Q: What stands out at this site on the target, a pyridoxamine 5'-phosphate oxidase family protein?

A: A glutamate. It sits on a helix beside alanine, isoleucine and leucine, so a binder meets a negative charge next to a greasy surface. The binder here is a nanobody, and residues are numbered sequentially along each chain as shown.

Target: MRRNEFEVNDKQASIALLNECDYGTLCLLDKTVPYGVPLNFACWEEGIVFHGAKEGKKMELIARNNAASFNAVSCYSYIPSYFSHTSAACPATQFFASVSMGGEIVIIDNAEQKASALNALMQKLQPEKRYETIDVQNPIYTKMVEKTAIFKLEPTWMTMKLKLGQQLSKEKKEDFIAQLEERGTPLDRITAQAMRATL
Starting nanobody: DVQLVESGGGVVQPGGSLRLSCVASGYIYKPSYTGWYRQAPGKEREKVAHIWSNGATEYADSAKGRFTISRDESKNTVYLQMNSLRPEDTAAYYCRAFLVRILADYWGQGTLVTVSS

The predicted pose of the binder on its target:
């Protein structure tokens, strides 16, 4: 088998993973101290977008220094130590995937761009729709678009991390897969299928 | 098991149009994206268009303005409308679906498009 193909440079896989995460943590600078805030987000025009109030601590920090990072996590199964056939705790671990990125935040001021970003956020939140598309020409939306702050993280770097036991021998992966299938939660079935892709 | 079946390929004159269809079956989980790729003789397979689970679309530069990807969820079908076809669009066209949650990558068997005068 060739080298592990889950190494980080697949932009399409990173975007797909971000689309599966409901929220992530935006990290801002509060002088010398990091400030983390969980936010709903959506991928939009080569970055990720958020909405919020025009005032408050988040907006004040961005105005002082627009450098930021962001992380979103998609869980896989917890692996208990006894999957390794031991009474020691050491082999216990949490499988997961994540996307991290860093760059600069820009404020989106153009009303048509704000509507486009808000539609991207709504498409993710409510894919079944049941609302009228957000359009600045529609008077039900004019004031809402005006008073909502939209900000975008434009990444200069993006990495995907995968912890799925991909370094384990084929025999050990198959053993973990069997135990996950026996435990059989919906997440365990997903995790087992993802581990099979690494065989 | 997931299967992707393409149709709609054929022979067409330059400037003509074709609509490709990709019918999917067997999904347990929704794909993160579905897309179209093509491979001309002697060339590498290249992306033509993607449609993401949220409906957003992406196109290769060679396809922008001429091709439109769309989806009918009730039929589990993704379409590629190809307009203003050129001889360099001659290729085998493949449907692809990617499911990030299970790291699964599915391909159809392809449908041939020939654009010749």
């Amino acid at each position: 088998m060739r080298r592990n193909e889950f190494e980080v440079n697949d932009k399409q896989a990173s975007i797909a993973l971000l689309n599966e995460c409901d929220y992530g943590t935006l990290c801002l600078l509060d002088k010398t101290v990091p400030y983390g805030v969980p936010l709903n987000f959506a991928c939009w025009e080569e970055g990720i977008v958020f909405h919020g109030a025009k005032e408050g601590k988040k907006m004040e920090l961005i105005a002082r220094n627009n450098a930021a990072s962001f992380n979103a996590v998609s869980c896989y199964s917890y692996i208990p130590s006894y999957f390794s056939h031991t009474s020691a705790a050491c082999p216990a671990t949490q499988f997961f995937a994540s996307v991290s990125m860093g760059g600069e935040i820009v404020i989106i001021d153009n009303a048509e761009q704000k509507a486009s970003a808000l539609n991207a956020l709504m498409q993710k939140l409510q894919p079944e729709k049941r609302y009228e598309t957000i359009d600045v020409q529609n008077p039900i939306y004019t004031k809402m678009v005006e008073k909502t702050a939209i900000f975008k993280l434009e990444p200069t770097w993006m990495t995907m991390k995968l912890k799925l036991g991909q370094q384990l021998s084929k025999e050990k992966k198959e053993d973990f897969i069997a135990q996950l299938e026996e435990r059989g939660t919906p997440l365990d079935r997903i995790t087992a299928q993802a581990m099979r892709a690494t065989l | 098991d997931v299967q992707l079946v393409e149709s709609g390929g054929g022979v067409v004159q330059p400037g003509g149009s074709l609509r490709l269809s990709c019918v999917a079956s067997g999904y347990i989980y929704k794909p993160s994206y579905t897309g179209w790729y093509r491979q001309a003789p002697g060339k590498e397979r290249e992306k033509v268009a993607h449609i993401w689970s949220n409906g957003a679309t992406e196109y290769a530069d060679s396809a922008k303005g001429r091709f439109t990807i769309s989806r009918d969820e009730s039929k589990n079908t993704v379409y590629l409308q190809m307009n203003s076809l050129r001889p360099e669009d001659t290729a085998a066209y493949y449907c692809r679906a990617f499911l990030v949650r299970i790291l699964a990558d599915y391909w159809g068997q392809g449908t041939l498009v020939t654009v010749s005068s």

Q: So the glutamate is Glu20. How does the starting design meet it, and how far can the answers be trusted?

A: The nanobody's Val100 and Arg101, both in CDR3, lie against it, while CDR1 and CDR2 cover the target's Gln12 and its neighbours. Every structure and every effect on binding discussed here is computed, not measured, so each is a forecast.

Q: Take a first variant with two edits, Asn54 to Asp in CDR2 and Phe98 to Glu in CDR3. Asn54 rests on the target's Gln123, and Phe98 lies against Ala13 and Ala16. What happens?

A: The pair is predicted to be very damaging, and the starting design remains the current lead. The model finds no dependable placement for the variant, so there are no new contacts to read. A likely contributor is the negative charge of Glu98, which suits a patch of alanines poorly, but the two edits are not separated.

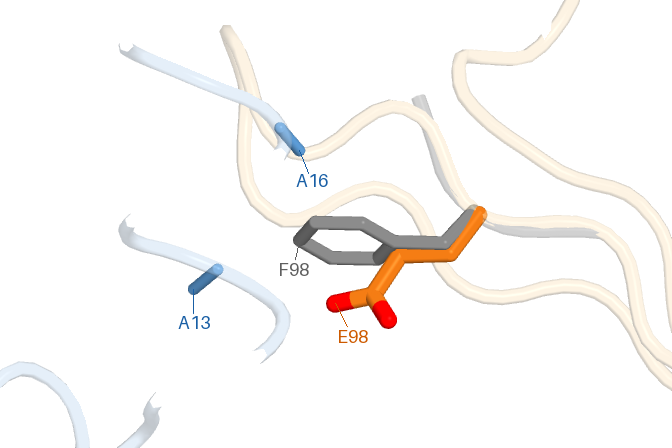
Phe98 to Glu beside the target's Ala13 and Ala16, with the old side chain in gray, the new one in orange and the target's residues in blue. Each close-up shows one of several predicted models, with close polar atoms joined by dashes; the discussion ignores those that don't recur across predictions.

Q: Next, three edits together: Thr34 to Val, Trp52 to Lys and Arg101 to Lys. Thr34 has no steady contact. Trp52 covers the target's Gln12, Ile15 and Ala16. Arg101 lies on Glu20 and Ile190, and its backbone hydrogen-bonds to Tyr76.

A: Predicted binding is far weaker, and nothing is carried forward. Again the modelled complex is too uncertain to show what the new residues do. Lysine lacks tryptophan's broad aromatic surface, which may matter at position 52, though the blame could equally lie with either other edit.

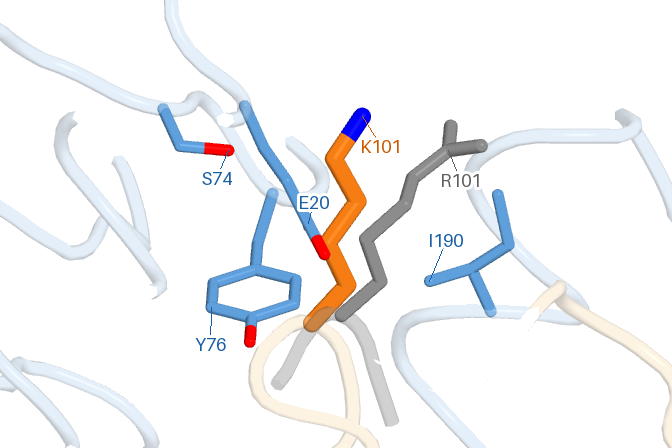
Arg101 to Lys, drawn with the target's Glu20, Ser74, Tyr76 and Ile190.

Q: Consider Val100 to Ile with Leu103 to Asn, both in CDR3. Val100 touches the target's Ala16, Leu17 and Glu20, and Leu103 touches Phe6 and Ala194.

A: This variant brings a plain predicted loss, so the current lead is unchanged. Ile100 keeps all the contacts of Val100. Asn103 gives up Phe6 and Ala194 and meets Ala197 instead. The probable weak point is a polar amide replacing a greasy side chain, although the edits came as a pair.

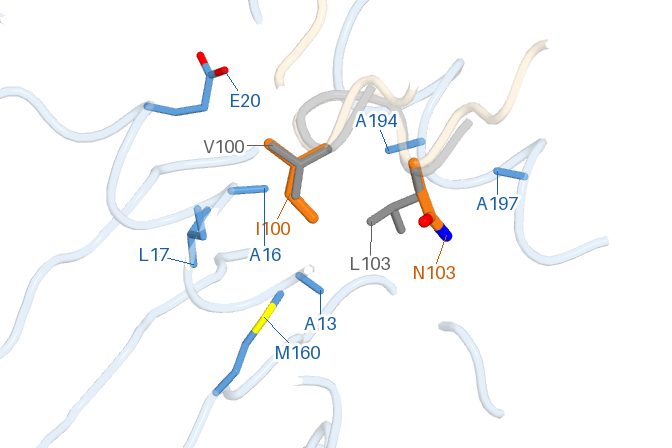
Val100 to Ile and Leu103 to Asn, drawn with the target's Ala13, Ala16, Leu17, Glu20, Met160, Ala194 and Ala197.

Q: Now a single edit in CDR1, Ser32 to Val. The serine makes only slight contact with the target's Ala16 and Glu20.

A: It is predicted to be very damaging, and Ser32 stays. The model cannot settle on a pose. Valine cannot hydrogen-bond through its side chain, a plausible handicap beside Glu20, yet the serine's light contacts hardly account for so large a drop.

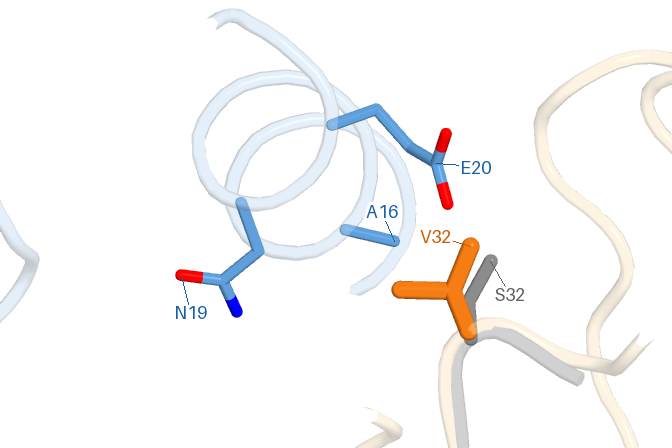
Ser32 to Val, drawn with the target's Ala16, Asn19 and Glu20.

Q: What about Ile28 to Thr together with Phe98 to Tyr? Ile28 has no steady contact, and Phe98 lies on Ala13 and Ala16.

A: Predicted binding is stronger, and both edits enter the current lead. Thr28 still touches nothing steadily, and Tyr98 rests on the same two alanines. Elsewhere, the binder's His50 gains a hydrogen bond to the target's Gln12, while Leu103 loses Phe6. The new hydrogen bond may help, but the gain cannot be assigned to either edit.

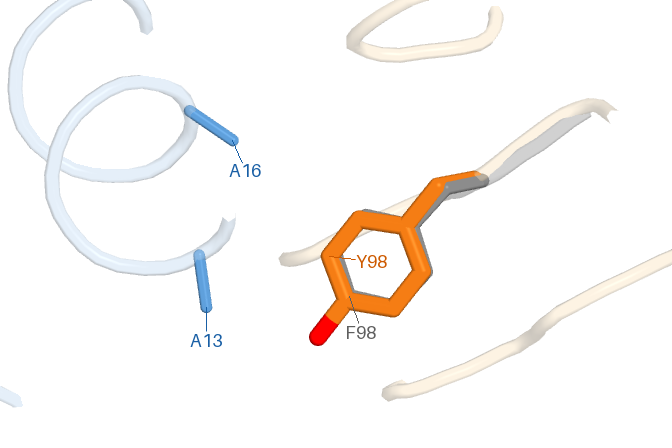
Phe98 to Tyr, drawn with the target's Ala13 and Ala16.

Q: Staying in CDR1, try Tyr29 to Leu. The tyrosine packs against the target's Ile190 and hydrogen-bonds to Gln193.

A: There is a clear predicted loss, and Tyr29 is kept. Leu29 makes no steady contact at all. Leucine is smaller and has no hydroxyl, so it probably cannot replace both the packing and the hydrogen bond.

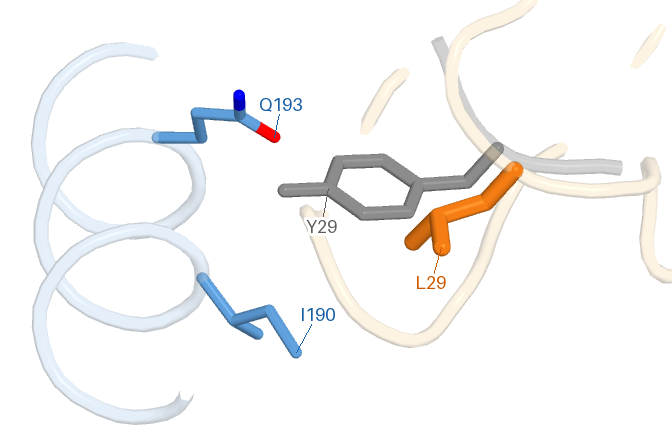
Tyr29 to Leu, drawn with the target's Ile190 and Gln193.

Q: And Ala56 to Ser in CDR2, where the alanine only grazes the target's Gln123?

A: The edit is predicted to be tolerated, with binding about the same. It is not carried forward. Ser56 grazes Gln123 just as lightly, and a small change at such a lightly used position would be expected to matter little.

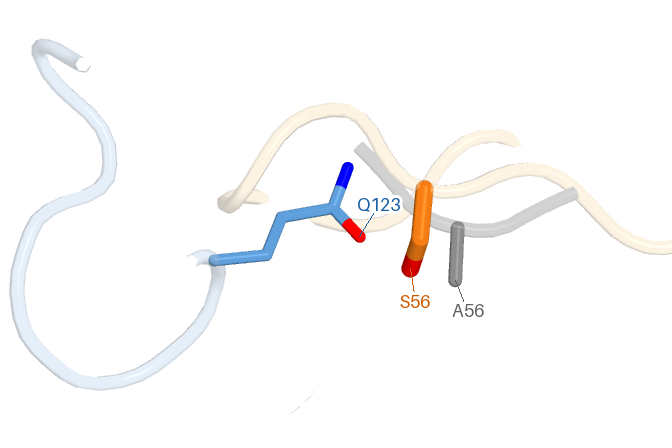
Ala56 to Ser, drawn with the target's Gln123.

Q: Here is a triple: Ser32 to Asn, Tyr33 to Phe and Glu58 to Asp. In the current lead, Ser32 packs on Ala16 and hydrogen-bonds to Glu20, Tyr33 packs on Gln12, and Glu58 skims Gln12.

A: Together they are predicted to be advantageous, and all three are carried forward. Asn32 and Phe33 reproduce the contacts of the residues they replace. Asp58 reaches nothing steadily, and Trp52 stops touching Gln12. These contacts do not explain the gain, nor do they show which edit provides it.

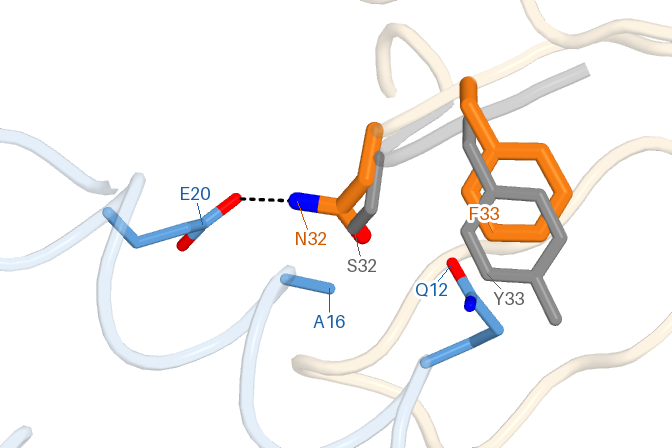
Ser32 to Asn and Tyr33 to Phe, drawn with the target's Gln12, Ala16 and Glu20.

Q: Another triple: Asn54 to Phe, Ala56 to Asp and Leu103 to Val. The side chain of Asn54 hydrogen-bonds to the backbone of Gln123, Ala56 grazes Gln123, and Leu103 packs on Leu162 and Ala194.

A: A large predicted loss follows, and the current lead stands. Phe54 packs on Asn19 and Gln123, with a hydrogen bond from its own backbone to Gln123. Asp56 hydrogen-bonds to Gln123 too. Val103 holds Ala194 and adds Ala197 but loses Leu162, perhaps because valine is shorter. The extra CDR2 contacts evidently do not rescue the combination.

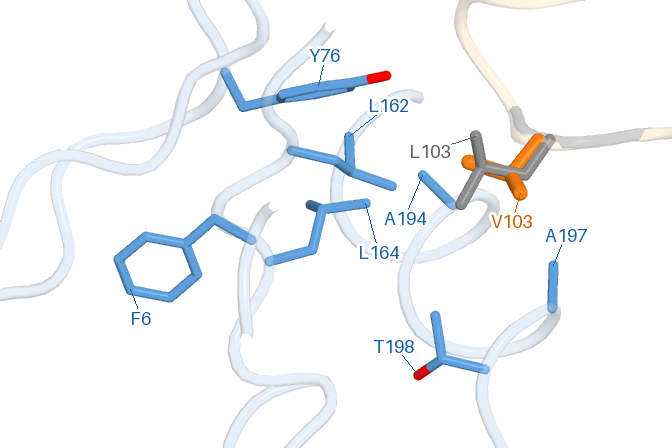
Leu103 to Val, drawn with the target's Phe6, Tyr76, Leu162, Leu164, Ala194, Ala197 and Thr198.

Q: Suppose Ala56 becomes Gly, Arg101 becomes Gly and Leu103 becomes Ile. Ala56 and Leu103 have the contacts just described. Arg101 now packs on Glu20, Tyr76 and Ile190. Its side chain forms a salt bridge with Glu20 and hydrogen bonds to Ser74 and the backbone of Cys75, while its backbone bonds to Tyr76.

A: Predicted binding is much weaker, and none of the three is adopted. No reliable pose emerges. Glycine removes the whole charged side chain at 101, which is the likeliest problem, though the other edits may contribute.

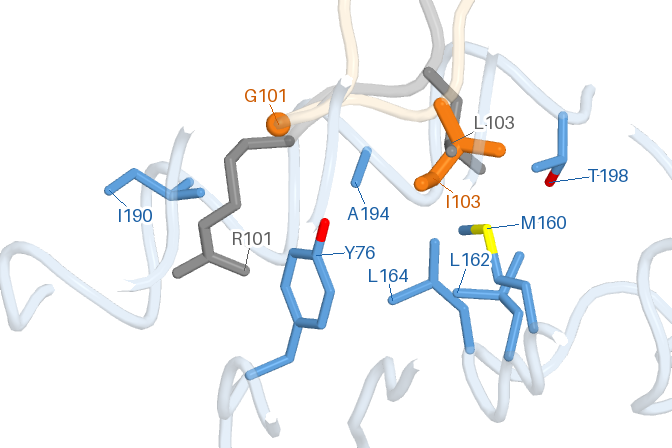
Arg101 to Gly and Leu103 to Ile, drawn with the target's Tyr76, Met160, Leu162, Leu164, Ile190, Ala194 and Thr198.

Q: What if Arg101 becomes Tyr instead, alongside Leu103 to Met? The old contacts are the same as before.

A: That is predicted to be severely damaging, so Arg101 and Leu103 remain. Tyr101 retains only the backbone hydrogen bond to Tyr76. Met103 finds Tyr76, Met160 and Leu162 but leaves Ala194. Tyrosine carries no positive charge to pair with Glu20, a probable part of the loss.

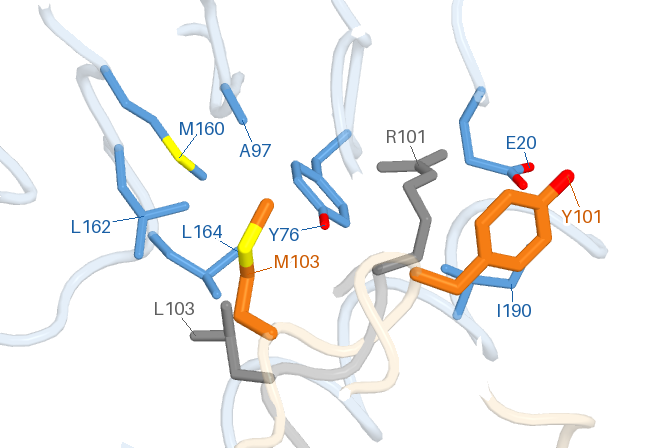
Arg101 to Tyr and Leu103 to Met, drawn with the target's Glu20, Tyr76, Ala97, Met160, Leu162, Leu164 and Ile190.

Q: Back in CDR1, combine Asn32 to His with Phe33 to Ser. Asn32 packs on Ala16 and hydrogen-bonds to Glu20, and Phe33 packs on Gln12.

A: The predicted loss is large, and both residues stay as they are. Neither His32 nor Ser33 touches the target steadily. Ser53 gains a hydrogen bond to Glu20, and Asn54 packs on and hydrogen-bonds to Asn19, but His50 no longer packs on Gln12, nor Arg101 on Glu20. Serine is much smaller than phenylalanine, which may leave Gln12 uncovered.

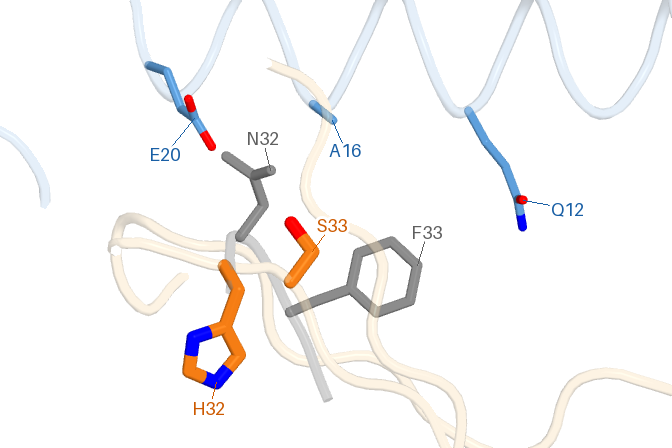
Asn32 to His and Phe33 to Ser, drawn with the target's Gln12, Ala16 and Glu20.

Q: Position 98 again, this time alone: Tyr98 to Leu. The tyrosine rests on Ala13 and Ala16.

A: Predicted binding is stronger, and Leu98 joins the current lead. It packs on Phe6 and Ala13, giving up Ala16, while Leu103 gains Leu164. Leucine is wholly nonpolar, which plausibly suits this greasy surface. With only one edit made, the predicted gain belongs to it.

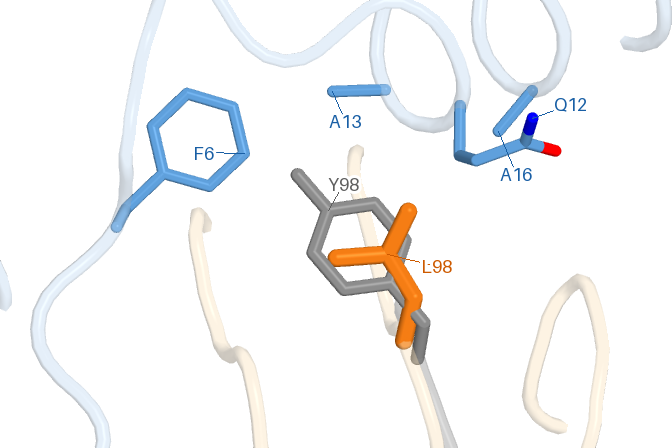
Tyr98 to Leu, drawn with the target's Phe6, Gln12, Ala13 and Ala16.

Q: Now Tyr29 to Arg with Arg101 to Tyr. Tyr29 packs on Ile190 and Gln193 and hydrogen-bonds to Gln193. Arg101 still has its salt bridge to Glu20 and its hydrogen bonds, and it packs on Glu20 and Ile190.

A: This pair is predicted to be highly damaging, and the current lead keeps both original residues. The modelled pose is not trustworthy enough to show new contacts. Losing the positive charge opposite Glu20 is again a reasonable suspect, but Arg29 cannot be cleared.

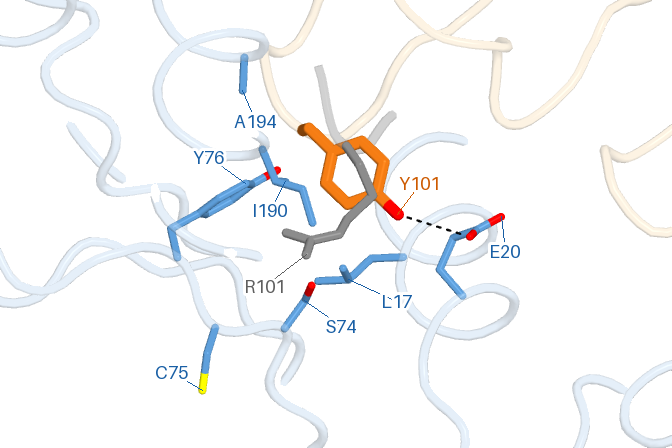
Arg101 to Tyr, drawn with the target's Leu17, Glu20, Ser74, Cys75, Tyr76, Ile190 and Ala194.

Q: Try Asn32 to Ser, Phe33 to Tyr and Asp58 to Glu, which restores the starting residues at all three positions. Asn32 meets Ala16 and Glu20, Phe33 meets Gln12, and Asp58 has no steady contact.

A: A large predicted loss results, and the three edits are rejected. Ser32 keeps the hydrogen bond to Glu20 but not the packing on Ala16. Tyr33 still covers Gln12, and Leu98 now reaches it too, while Arg101 stops packing on Glu20. Glu58 comes near the target's Glu46, and repulsion between like charges may add to the loss. The shares of the three edits remain unknown.

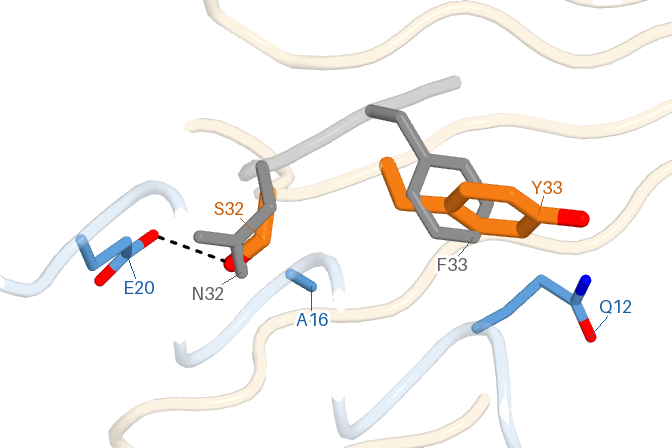
Asn32 to Ser and Phe33 to Tyr, drawn with the target's Gln12, Ala16 and Glu20.

Q: And Phe33 to Leu with Ile102 to Val? Phe33 packs on Gln12, and Ile102 on Ile190 and Gln193.

A: Predicted binding is far weaker, so neither edit is kept. Both new residues hold the old contacts, and Leu98 adds Gln12. However, Tyr29 loses its hydrogen bond to Gln193, and His50 loses its own to Gln12. Those losses may contribute, but why such mild trims would cause them is unclear.

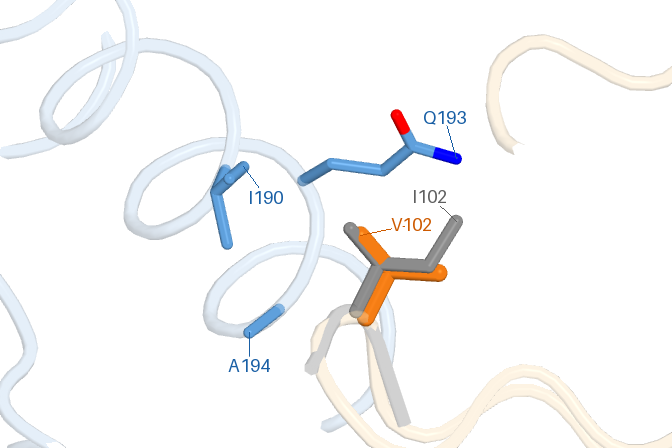
Ile102 to Val, drawn with the target's Ile190, Gln193 and Ala194.

Q: Which design is the overall best, then?

A: The one carrying Thr28, Asn32, Phe33, Asp58 and Leu98, predicted to bind far more strongly than the starting design.

Final nanobody: DVQLVESGGGVVQPGGSLRLSCVASGYTYKPNFTGWYRQAPGKEREKVAHIWSNGATDYADSAKGRFTISRDESKNTVYLQMNSLRPEDTAAYYCRALLVRILADYWGQGTLVTVSS

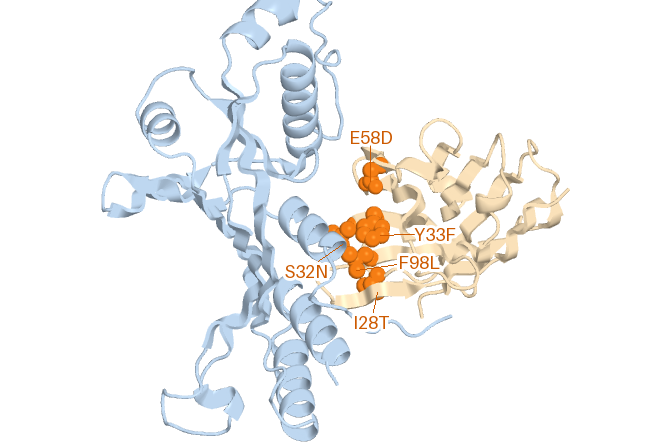
The whole final complex, with the target in pale blue, the binder in pale orange and the side chains that differ from the start as orange spheres.

Q: What does this target want from a binder?

A: The predictions favor a positive charge for Glu20 amid well-fitted greasy contacts. Arg101 is the central residue: lysine, glycine and tyrosine there all accompany large predicted losses, though always with other edits. Position 98 favors nonpolar leucine, which beats tyrosine on its own, and glutamate looks unwise. Leucine also seems best at 103, since asparagine, valine, isoleucine and methionine all appear in weaker variants, never alone.

In CDR1, Tyr29 supplies aromatic packing and a hydrogen bond that leucine cannot replace. Position 32 favors a polar side chain near Glu20. Valine alone is damaging there, and asparagine belongs to the best design, but histidine in a losing pair shows that polarity may not suffice. Phe33 is favored over serine, tyrosine and leucine, with the same caution about combined edits. Keeping Trp52, Asn54 and Ile102 is the safer course, while position 56 tolerates serine. Above all, the predictions advise against giving up Arg101's charge, putting an acid at 98 or trimming Tyr29.